# Redesigning a minibinder against a Lachnospiraceae Fic/DOC family protein

Target sequence: MPYQTFGGADLFPNIYDKAVRYLFGFATNQVFRDGNKRTAAITMLVFLHFNDIELDISSSELAQVTLDVANKKLTEEQVKQFLIKHTI

Starting binder, 93 residues: SLREAVDFLKEVVRKHGRSSLILEMLDLTFEPFEESSVEEKVVDVLEEFKKEYKEAGGDAQKVSDKFLDKFAKVAKEYYDEEEEKRKRRKASQ

Co-folded model of the target and the binder:
Amino acid sequence: MPYQTFGGADLFPNIYDKAVRYLFGFATNQVFRDGNKRTAAITMLVFLHFNDIELDISSSELAQVTLDVANKKLTEEQVKQFLIKHTI
Amino acid sequence: SLREAVDFLKEVVRKHGRSSLILEMLDLTFEPFEESSVEEKVVDVLEEFKKEYKEAGGDAQKVSDKFLDKFAKVAKEYYDEEEEKRKRRKASQ
């Protein structure tokens, strides 16, 4: 696997940690609206994509994960492992 | 226009790998591009991204954090306003 960061930091753990924070930071906002869930999902996806990480999931699977985050059914670590598991 | 600004983001997304899910999500957020009071805010954020992306030599990673924080906020406002408009139109029928 080619490493994109040489000279100090393991880019791989930081990428998924950041992605998870985008999802949790917007999805768990106290304002319960579809806009919060949708923008959290889009933001996380675009972040991963711009960092060359592609997911093999459907929009339905992403919507369910996002809903579960908003309902506090998933932890940050659980979402991180989900993203890693579905990375192509 | 808003459509042109969003089209630029979609083109950048296409350059960075598999994109069908992200493109679907963007369409669900912005189509059919109705006139909106927050339209100018969305365009401003996307044009700032376009400028910074080009200045970074097409390196989306260098500009992604700054862009995404701003984009998430304006996209939420756009989507929420469009949903409120739809509710008001139905209520007045």

All structures and binding outcomes described here were predicted by computation, and none was measured.

## T29D

Looking at T29D, the predicted binding verdict was strongly unfavorable. In the starting design, T29 on the binder's second helix rested against target I42. With aspartate there, the complex could not be modelled reliably, so the new contacts are unknown. A charge pressed against isoleucine probably cost water solvation with little in return.

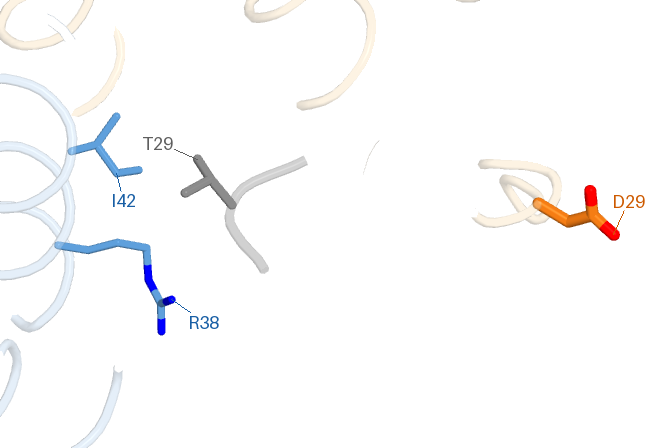
T29D near target R38 and I42, with the variant overlaid on the earlier pose, the old side chain gray, the new one orange and target residues blue. Dashes in these pictures mark polar contacts in a single prediction; some don't hold up in repeat predictions, and the text doesn't count them.

## E83D

With E83D, the binder's predicted hold on the target was neither tighter nor looser. E83, on the fourth helix, had no consistent partner, and the shorter aspartate only grazed target R33. The starting design remained the running best.

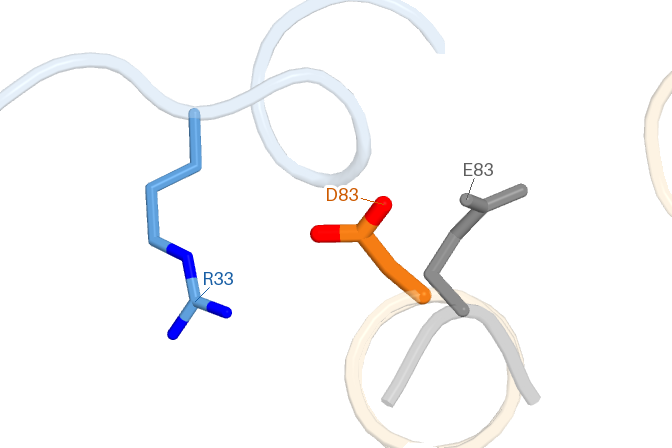
E83D beside target R33.

## M25Y

For the M25Y variant, predicted binding was essentially unchanged. The methionine, on the second helix, lay against target I42, while the tyrosine also reached A41, S59 and L62. There was evidently room for a ring, but the wider contact brought no advantage and the change was dropped.

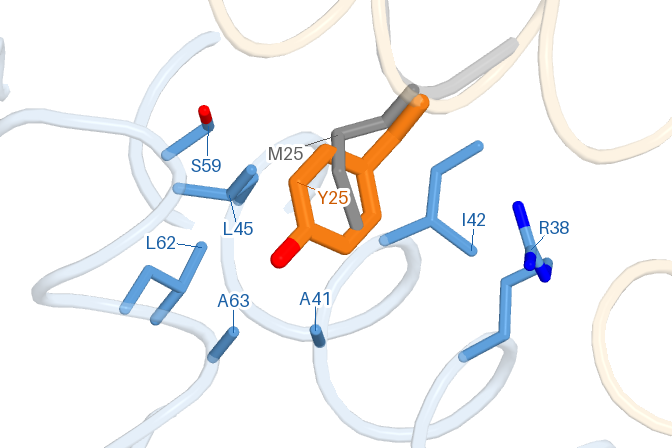
M25Y among target A41, I42, L45, S59 and L62.

## Y79F

The Y79F substitution enhanced predicted affinity and became the running best. On the fourth helix, the tyrosine had lain against target D34, G35 and R38 and hydrogen-bonded to R38. Phenylalanine settled against G35 and N36 instead. Elsewhere, binder L9 and V13 gained contact with target F50, although hydrogen bonds to target S59 and Y22 disappeared. Removing the hydroxyl may have let the binder seat itself differently, with nonpolar packing outweighing the lost bonds.

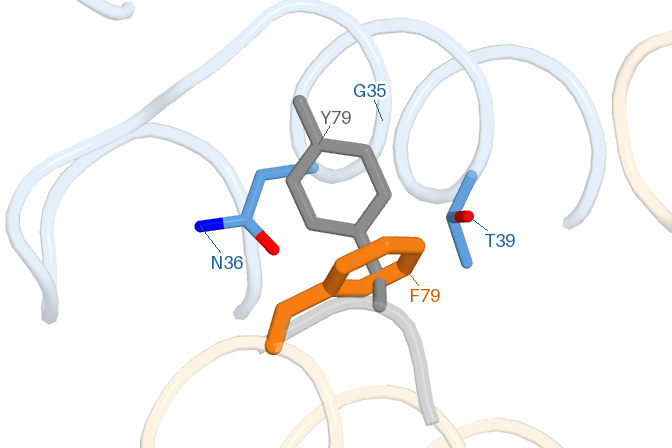
Y79F near target G35, N36 and T39, with the old binder overlaid on the new pose.

## H16N+R18K+F79Y

Relative to the running best, H16N+R18K+F79Y made the predicted interaction weaker. In the loop after the binder's first helix, N16 kept contact with target H49 and added a backbone hydrogen bond, while K18 lost the one arginine had made to that residue. Y79 recovered its bond to target R38, and binder L9 and V13 left target F50 again. This resembled an undoing of the previous gain, though the loop changes could also have contributed.

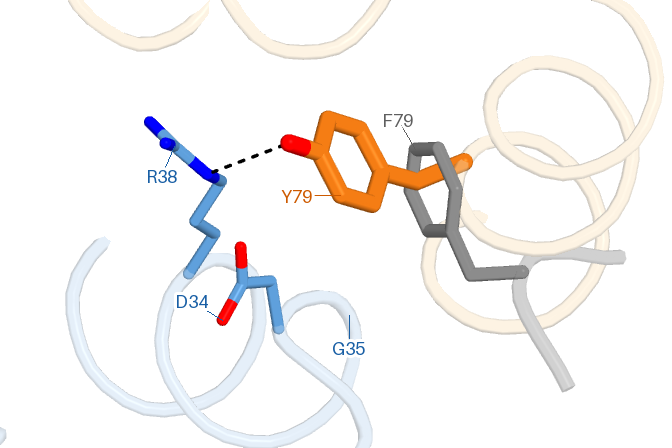
F79Y near target D34, G35 and R38, with the old binder overlaid on the new pose.

## F71K

Looking at F71K, the computed verdict on binding was sharply unfavorable. F71, on the fourth helix, had leaned on target T39, whereas lysine scarcely reached I42. Binder L9 and A75 also lost contact with target F50 and F26, respectively. The ring probably supported the surrounding packing in a way that a flexible, charged side chain could not.

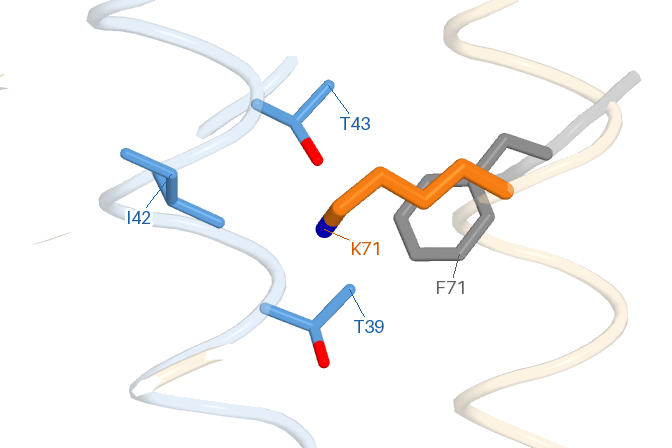
F71K near target T39, I42 and T43.

## T29V+K62A

T29V+K62A tightened the binder's predicted hold, and the pair was carried forward. Valine kept threonine's contact with target I42 and added R38. It has nearly the same shape, with a methyl replacing the hydroxyl, which should suit a greasy neighbor and fits the poor result with aspartate. Position 62, on the fourth helix, had no lasting target contact as either residue. Valine was therefore the likelier contributor, although it was never tested alone.

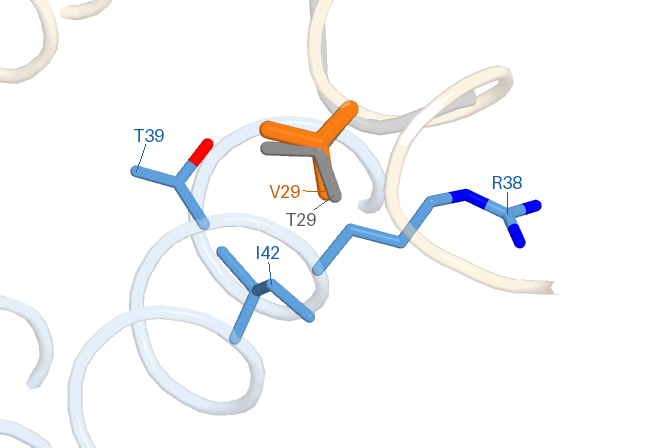
T29V beside target R38, T39 and I42.

## L28E+D65G+D80K

For the L28E+D65G+D80K variant, binding was predicted to improve, making it the new running best. On the second helix, E28 replaced leucine's simple contact with target R38 with a salt bridge. On the fourth, G65 gave up aspartate's salt bridge to target K18 but made a backbone hydrogen bond to Y22. K80 merely brushed target Q30, where aspartate had had no regular partner.

Binder R18, Q61 and S64 also gained hydrogen bonds to target E54, F50 and N51, respectively. Charge pairing and a closer approach of the helix at the glycine were both plausible causes, and their shares could not be separated.

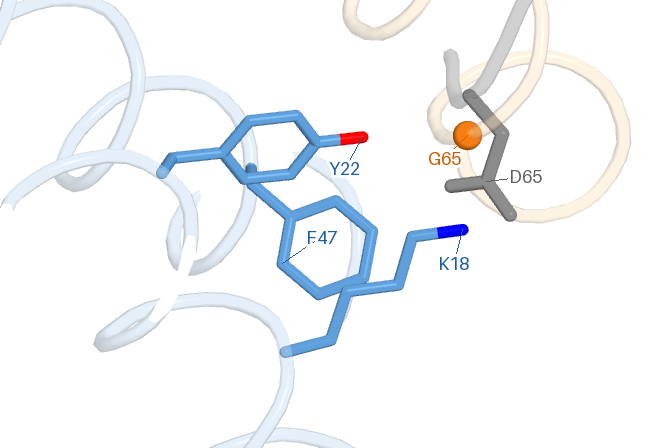
D65G near target K18, Y22 and F47.

## D69Q

The D69Q substitution reduced predicted affinity. In the running best, D69 on the fourth helix formed a salt bridge with target K18 and a hydrogen bond with Y22. Glutamine lost both and hardly reached Y22. With D65 gone, this carboxylate appeared to have taken over as the lysine's partner, a role a neutral amide fills poorly.

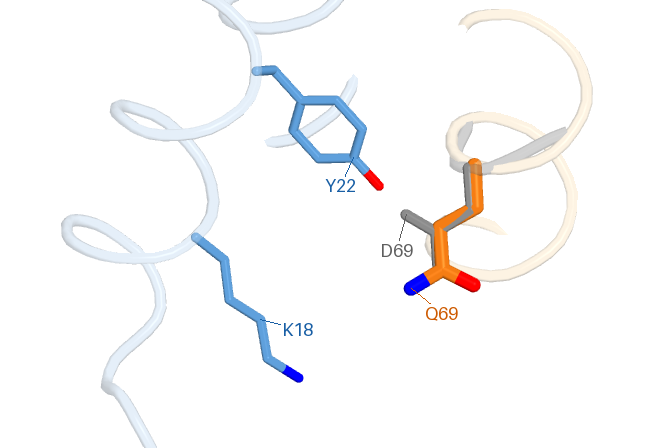
D69Q beside target K18 and Y22.

## L9A+E28A+F67Y

Relative to the running best, L9A+E28A+F67Y weakened the modelled interaction. Binder L9, on the first helix, and F67, on the fourth, had both lain against target F50, and neither replacement maintained that contact. A28 still touched target R38 but could not form the salt bridge. Any of these losses might have mattered, and new contacts from binder H16 did not make up for them.

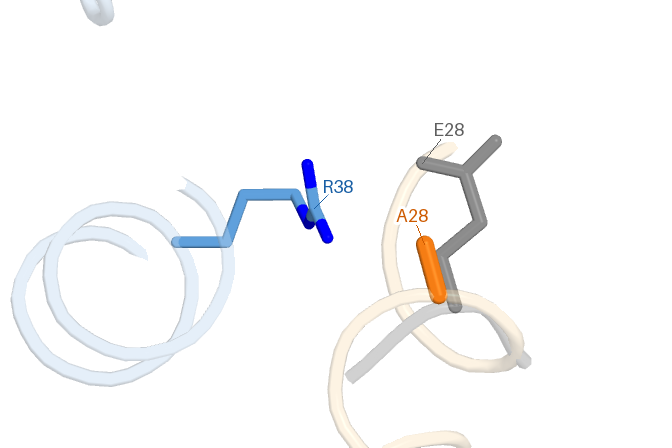
E28A beside target R38.

## F67Y

Looking at F67Y alone, the predicted verdict was unfavorable. The tyrosine again failed to keep phenylalanine's contact with target F50, and the hydrogen bonds from binder Q61 to target F50 and from binder S64 to target N51 vanished too. A hydroxyl was probably hard to accommodate in this nonpolar cluster. This change could thus explain at least part of the previous candidate's decline.

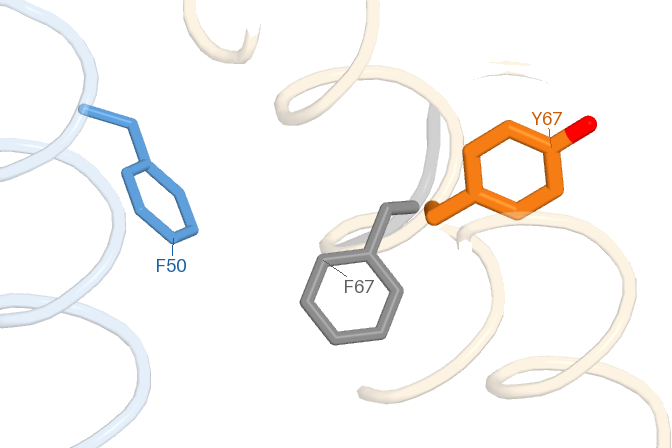
F67Y beside target F50.

## F49Y+Q61R+L68I

With F49Y+Q61R+L68I, the binder's predicted hold was looser. Y49, on the third helix, still met target F50. On the fourth, R61 kept the backbone bond to target F50 but lost glutamine's hydrogen bond to N51, while I68 touched the same target residues as leucine: Y22, T43, V46 and F47. The lost bond, another hydroxyl near F50 or isoleucine's different branching might each have been responsible, but the contacts did not settle which.

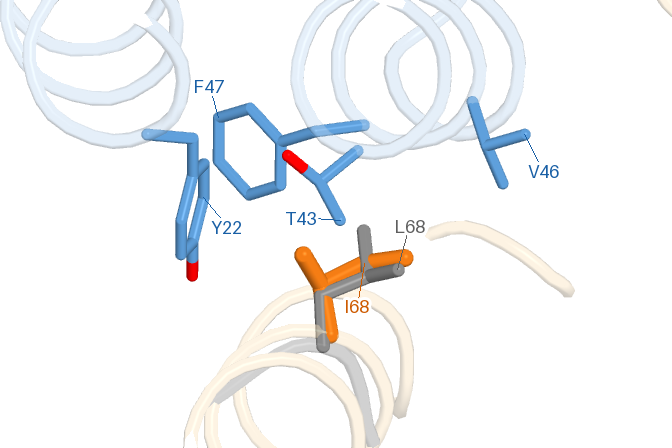
L68I among target Y22, T43, V46 and F47.

## R18K+F79Y

For the R18K+F79Y variant, computed binding stayed about the same, and the running best was retained. Binder K18 lost arginine's backbone bond to target E54. Y79 gave up phenylalanine's contact with target F26 but kept G35, N36 and T39, adding hydrogen bonds to T39 and the G35 backbone.

The hydroxyl now had different partners, so phenylalanine's earlier advantage may have depended on the surrounding design. The result also cast suspicion on H16N in the earlier triple change, though the background had changed in between.

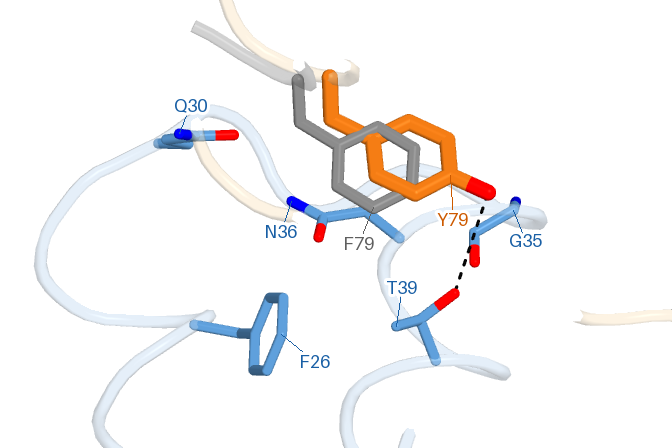
F79Y near target F26, G35, N36 and T39.

## L9K+V13T+L26M

The L9K+V13T+L26M substitutions greatly reduced predicted affinity, and no trustworthy complex emerged. Binder L9 and V13 had both covered target F50, V13 also engaged H49, and L26 on the second helix touched I42. Bringing a charge and a hydroxyl to the nonpolar patch around F50 was a plausible cause, but no single change could be blamed.

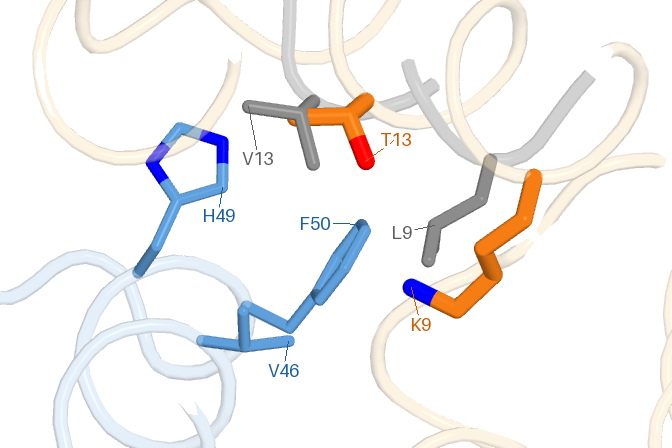
V13T and L9K near target V46, H49 and F50.

## Q61Y+D69L+A72L

Relative to the running best, Q61Y+D69L+A72L made the predicted interaction much weaker. All three lay on the fourth helix. Y61 still touched target N51 but lost the hydrogen bonds to it and to F50. L69 met target Y22 without aspartate's hydrogen bond or its salt bridge to K18. L72 extended alanine's contact with target F26 to Y22 and T43. The added bulk apparently could not replace the polar pairings, and may have crowded the interface.

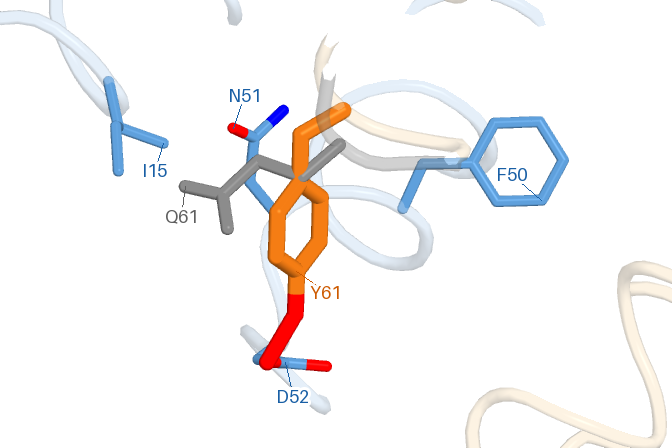
Q61Y near target I15, F50, N51 and D52.

## K76I

Looking at K76I, the predicted binding verdict was neutral, and the change was not kept. On the fourth helix, lysine had lain along target G25 and F26, while isoleucine touched F26 and N29. The positive charge thus seemed dispensable, with either side chain offering hydrocarbon to the aromatic ring.

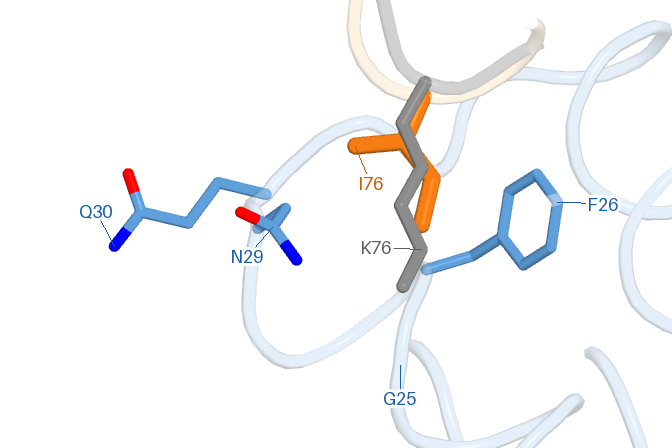
K76I near target G25, F26, N29 and Q30.

## V29L+F79Y+R86I

V29L+F79Y+R86I loosened the binder's modelled hold. L29 kept target T39 and I42 but lost valine's contact with R38. Y79 again traded target F26 for hydrogen bonds to G35 and T39. Late in the fourth helix, I86 still touched target R33 and removed a close pairing of positive charges, yet the candidate did not benefit overall. Since Y79 had been tolerated alongside R18K, a poorer fit of leucine at 29 was a reasonable but unproven explanation.

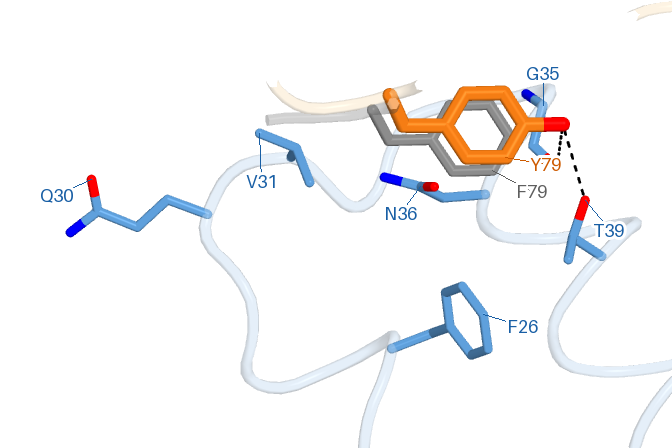
F79Y near target F26, V31, G35, N36 and T39.

## L21M+A75V+R86K

For the L21M+A75V+R86K variant, predicted binding held roughly level, so the running best stood. On the second helix, M21 kept target S59 but lost leucine's contacts with L45 and I57. On the fourth, V75 met target F26 as alanine had, and K86 lost arginine's contact with target R33. These positions may simply be forgiving, or relief of charge repulsion may have offset the lost packing.

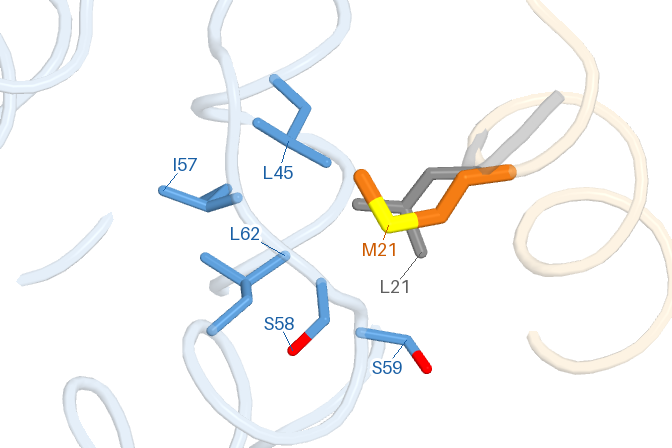
L21M near target L45, I57, S59 and L62.

## G17M+K76E

The G17M+K76E substitutions sharply reduced predicted affinity. In the binder's loop, residue 17 only skimmed target H49 and E54 as either glycine or methionine. E76 kept target F26 but lost G25, and binder R18, L21 and I22 lost contacts with target E54, I57 and V46, respectively. The loop may have needed glycine's flexibility, or a carboxylate may have suited the F26 surface poorly. The contacts could not distinguish these explanations.

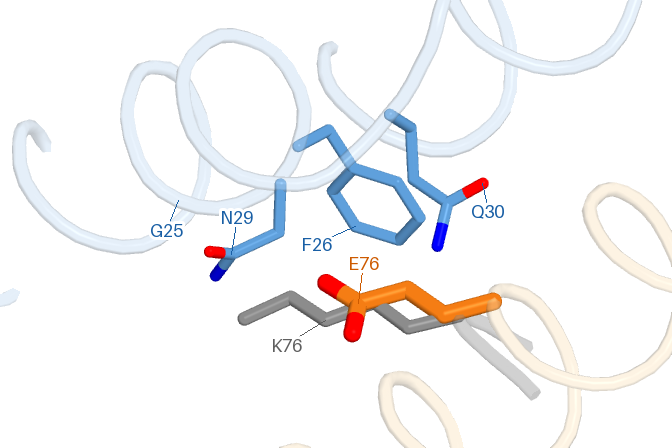
K76E near target G25, F26, N29 and Q30.

## The final design

The best design overall was the L28E+D65G+D80K candidate, which also carried Y79F and T29V+K62A. It was predicted to bind far better than the starting design, with a confidently modelled interface.

Final sequence: SLREAVDFLKEVVRKHGRSSLILEMLDEVFEPFEESSVEEKVVDVLEEFKKEYKEAGGDAQAVSGKFLDKFAKVAKEYFKEEEEKRKRRKASQ

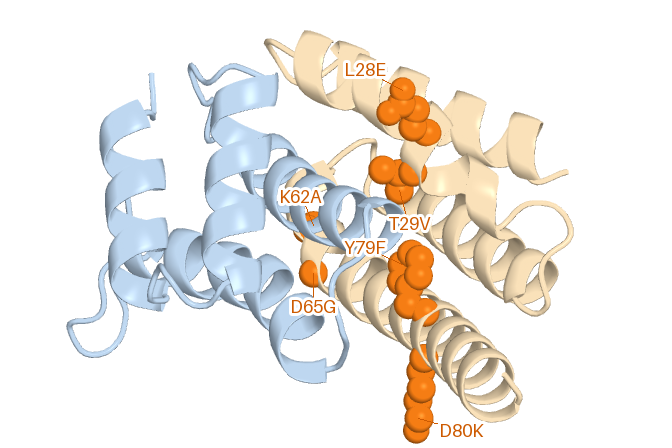
The whole final complex, with the target pale blue, the binder pale orange and side chains that differ from the start shown as orange spheres.

## What this target wants from a binder

The predictions favored a largely nonpolar interface. Target F50 was surrounded by binder L9, V12, V13, F49, A60 and F67, with phenylalanine preferred over tyrosine at 67. Target I42 was covered by binder I22, M25, L26 and V29, and a compact, nonpolar residue looked best at 29. Along the fourth helix, binder L68 lay among target Y22, T43, V46 and F47, and binder F71 against target T39. An aromatic ring at 79 covered target G35 and N36, with phenylalanine the safer choice.

The favored polar residues had specific partners: binder D69 with target K18 and Y22, binder Q61 and S64 with target N51, and binder E28 with target R38. Of these, only D69 was tested alone. Positions 25, 76 and 83 each tolerated a substitution without predicted gain.

The predictions argued against aspartate at 29, lysine at 71, a hydroxyl at 67 and removal of the charge at 69. Less certainly, because the changes came in groups, they discouraged polar residues at 9 and 13, bulky replacements at 61 and 72, and losing G17 or placing an acid at 76.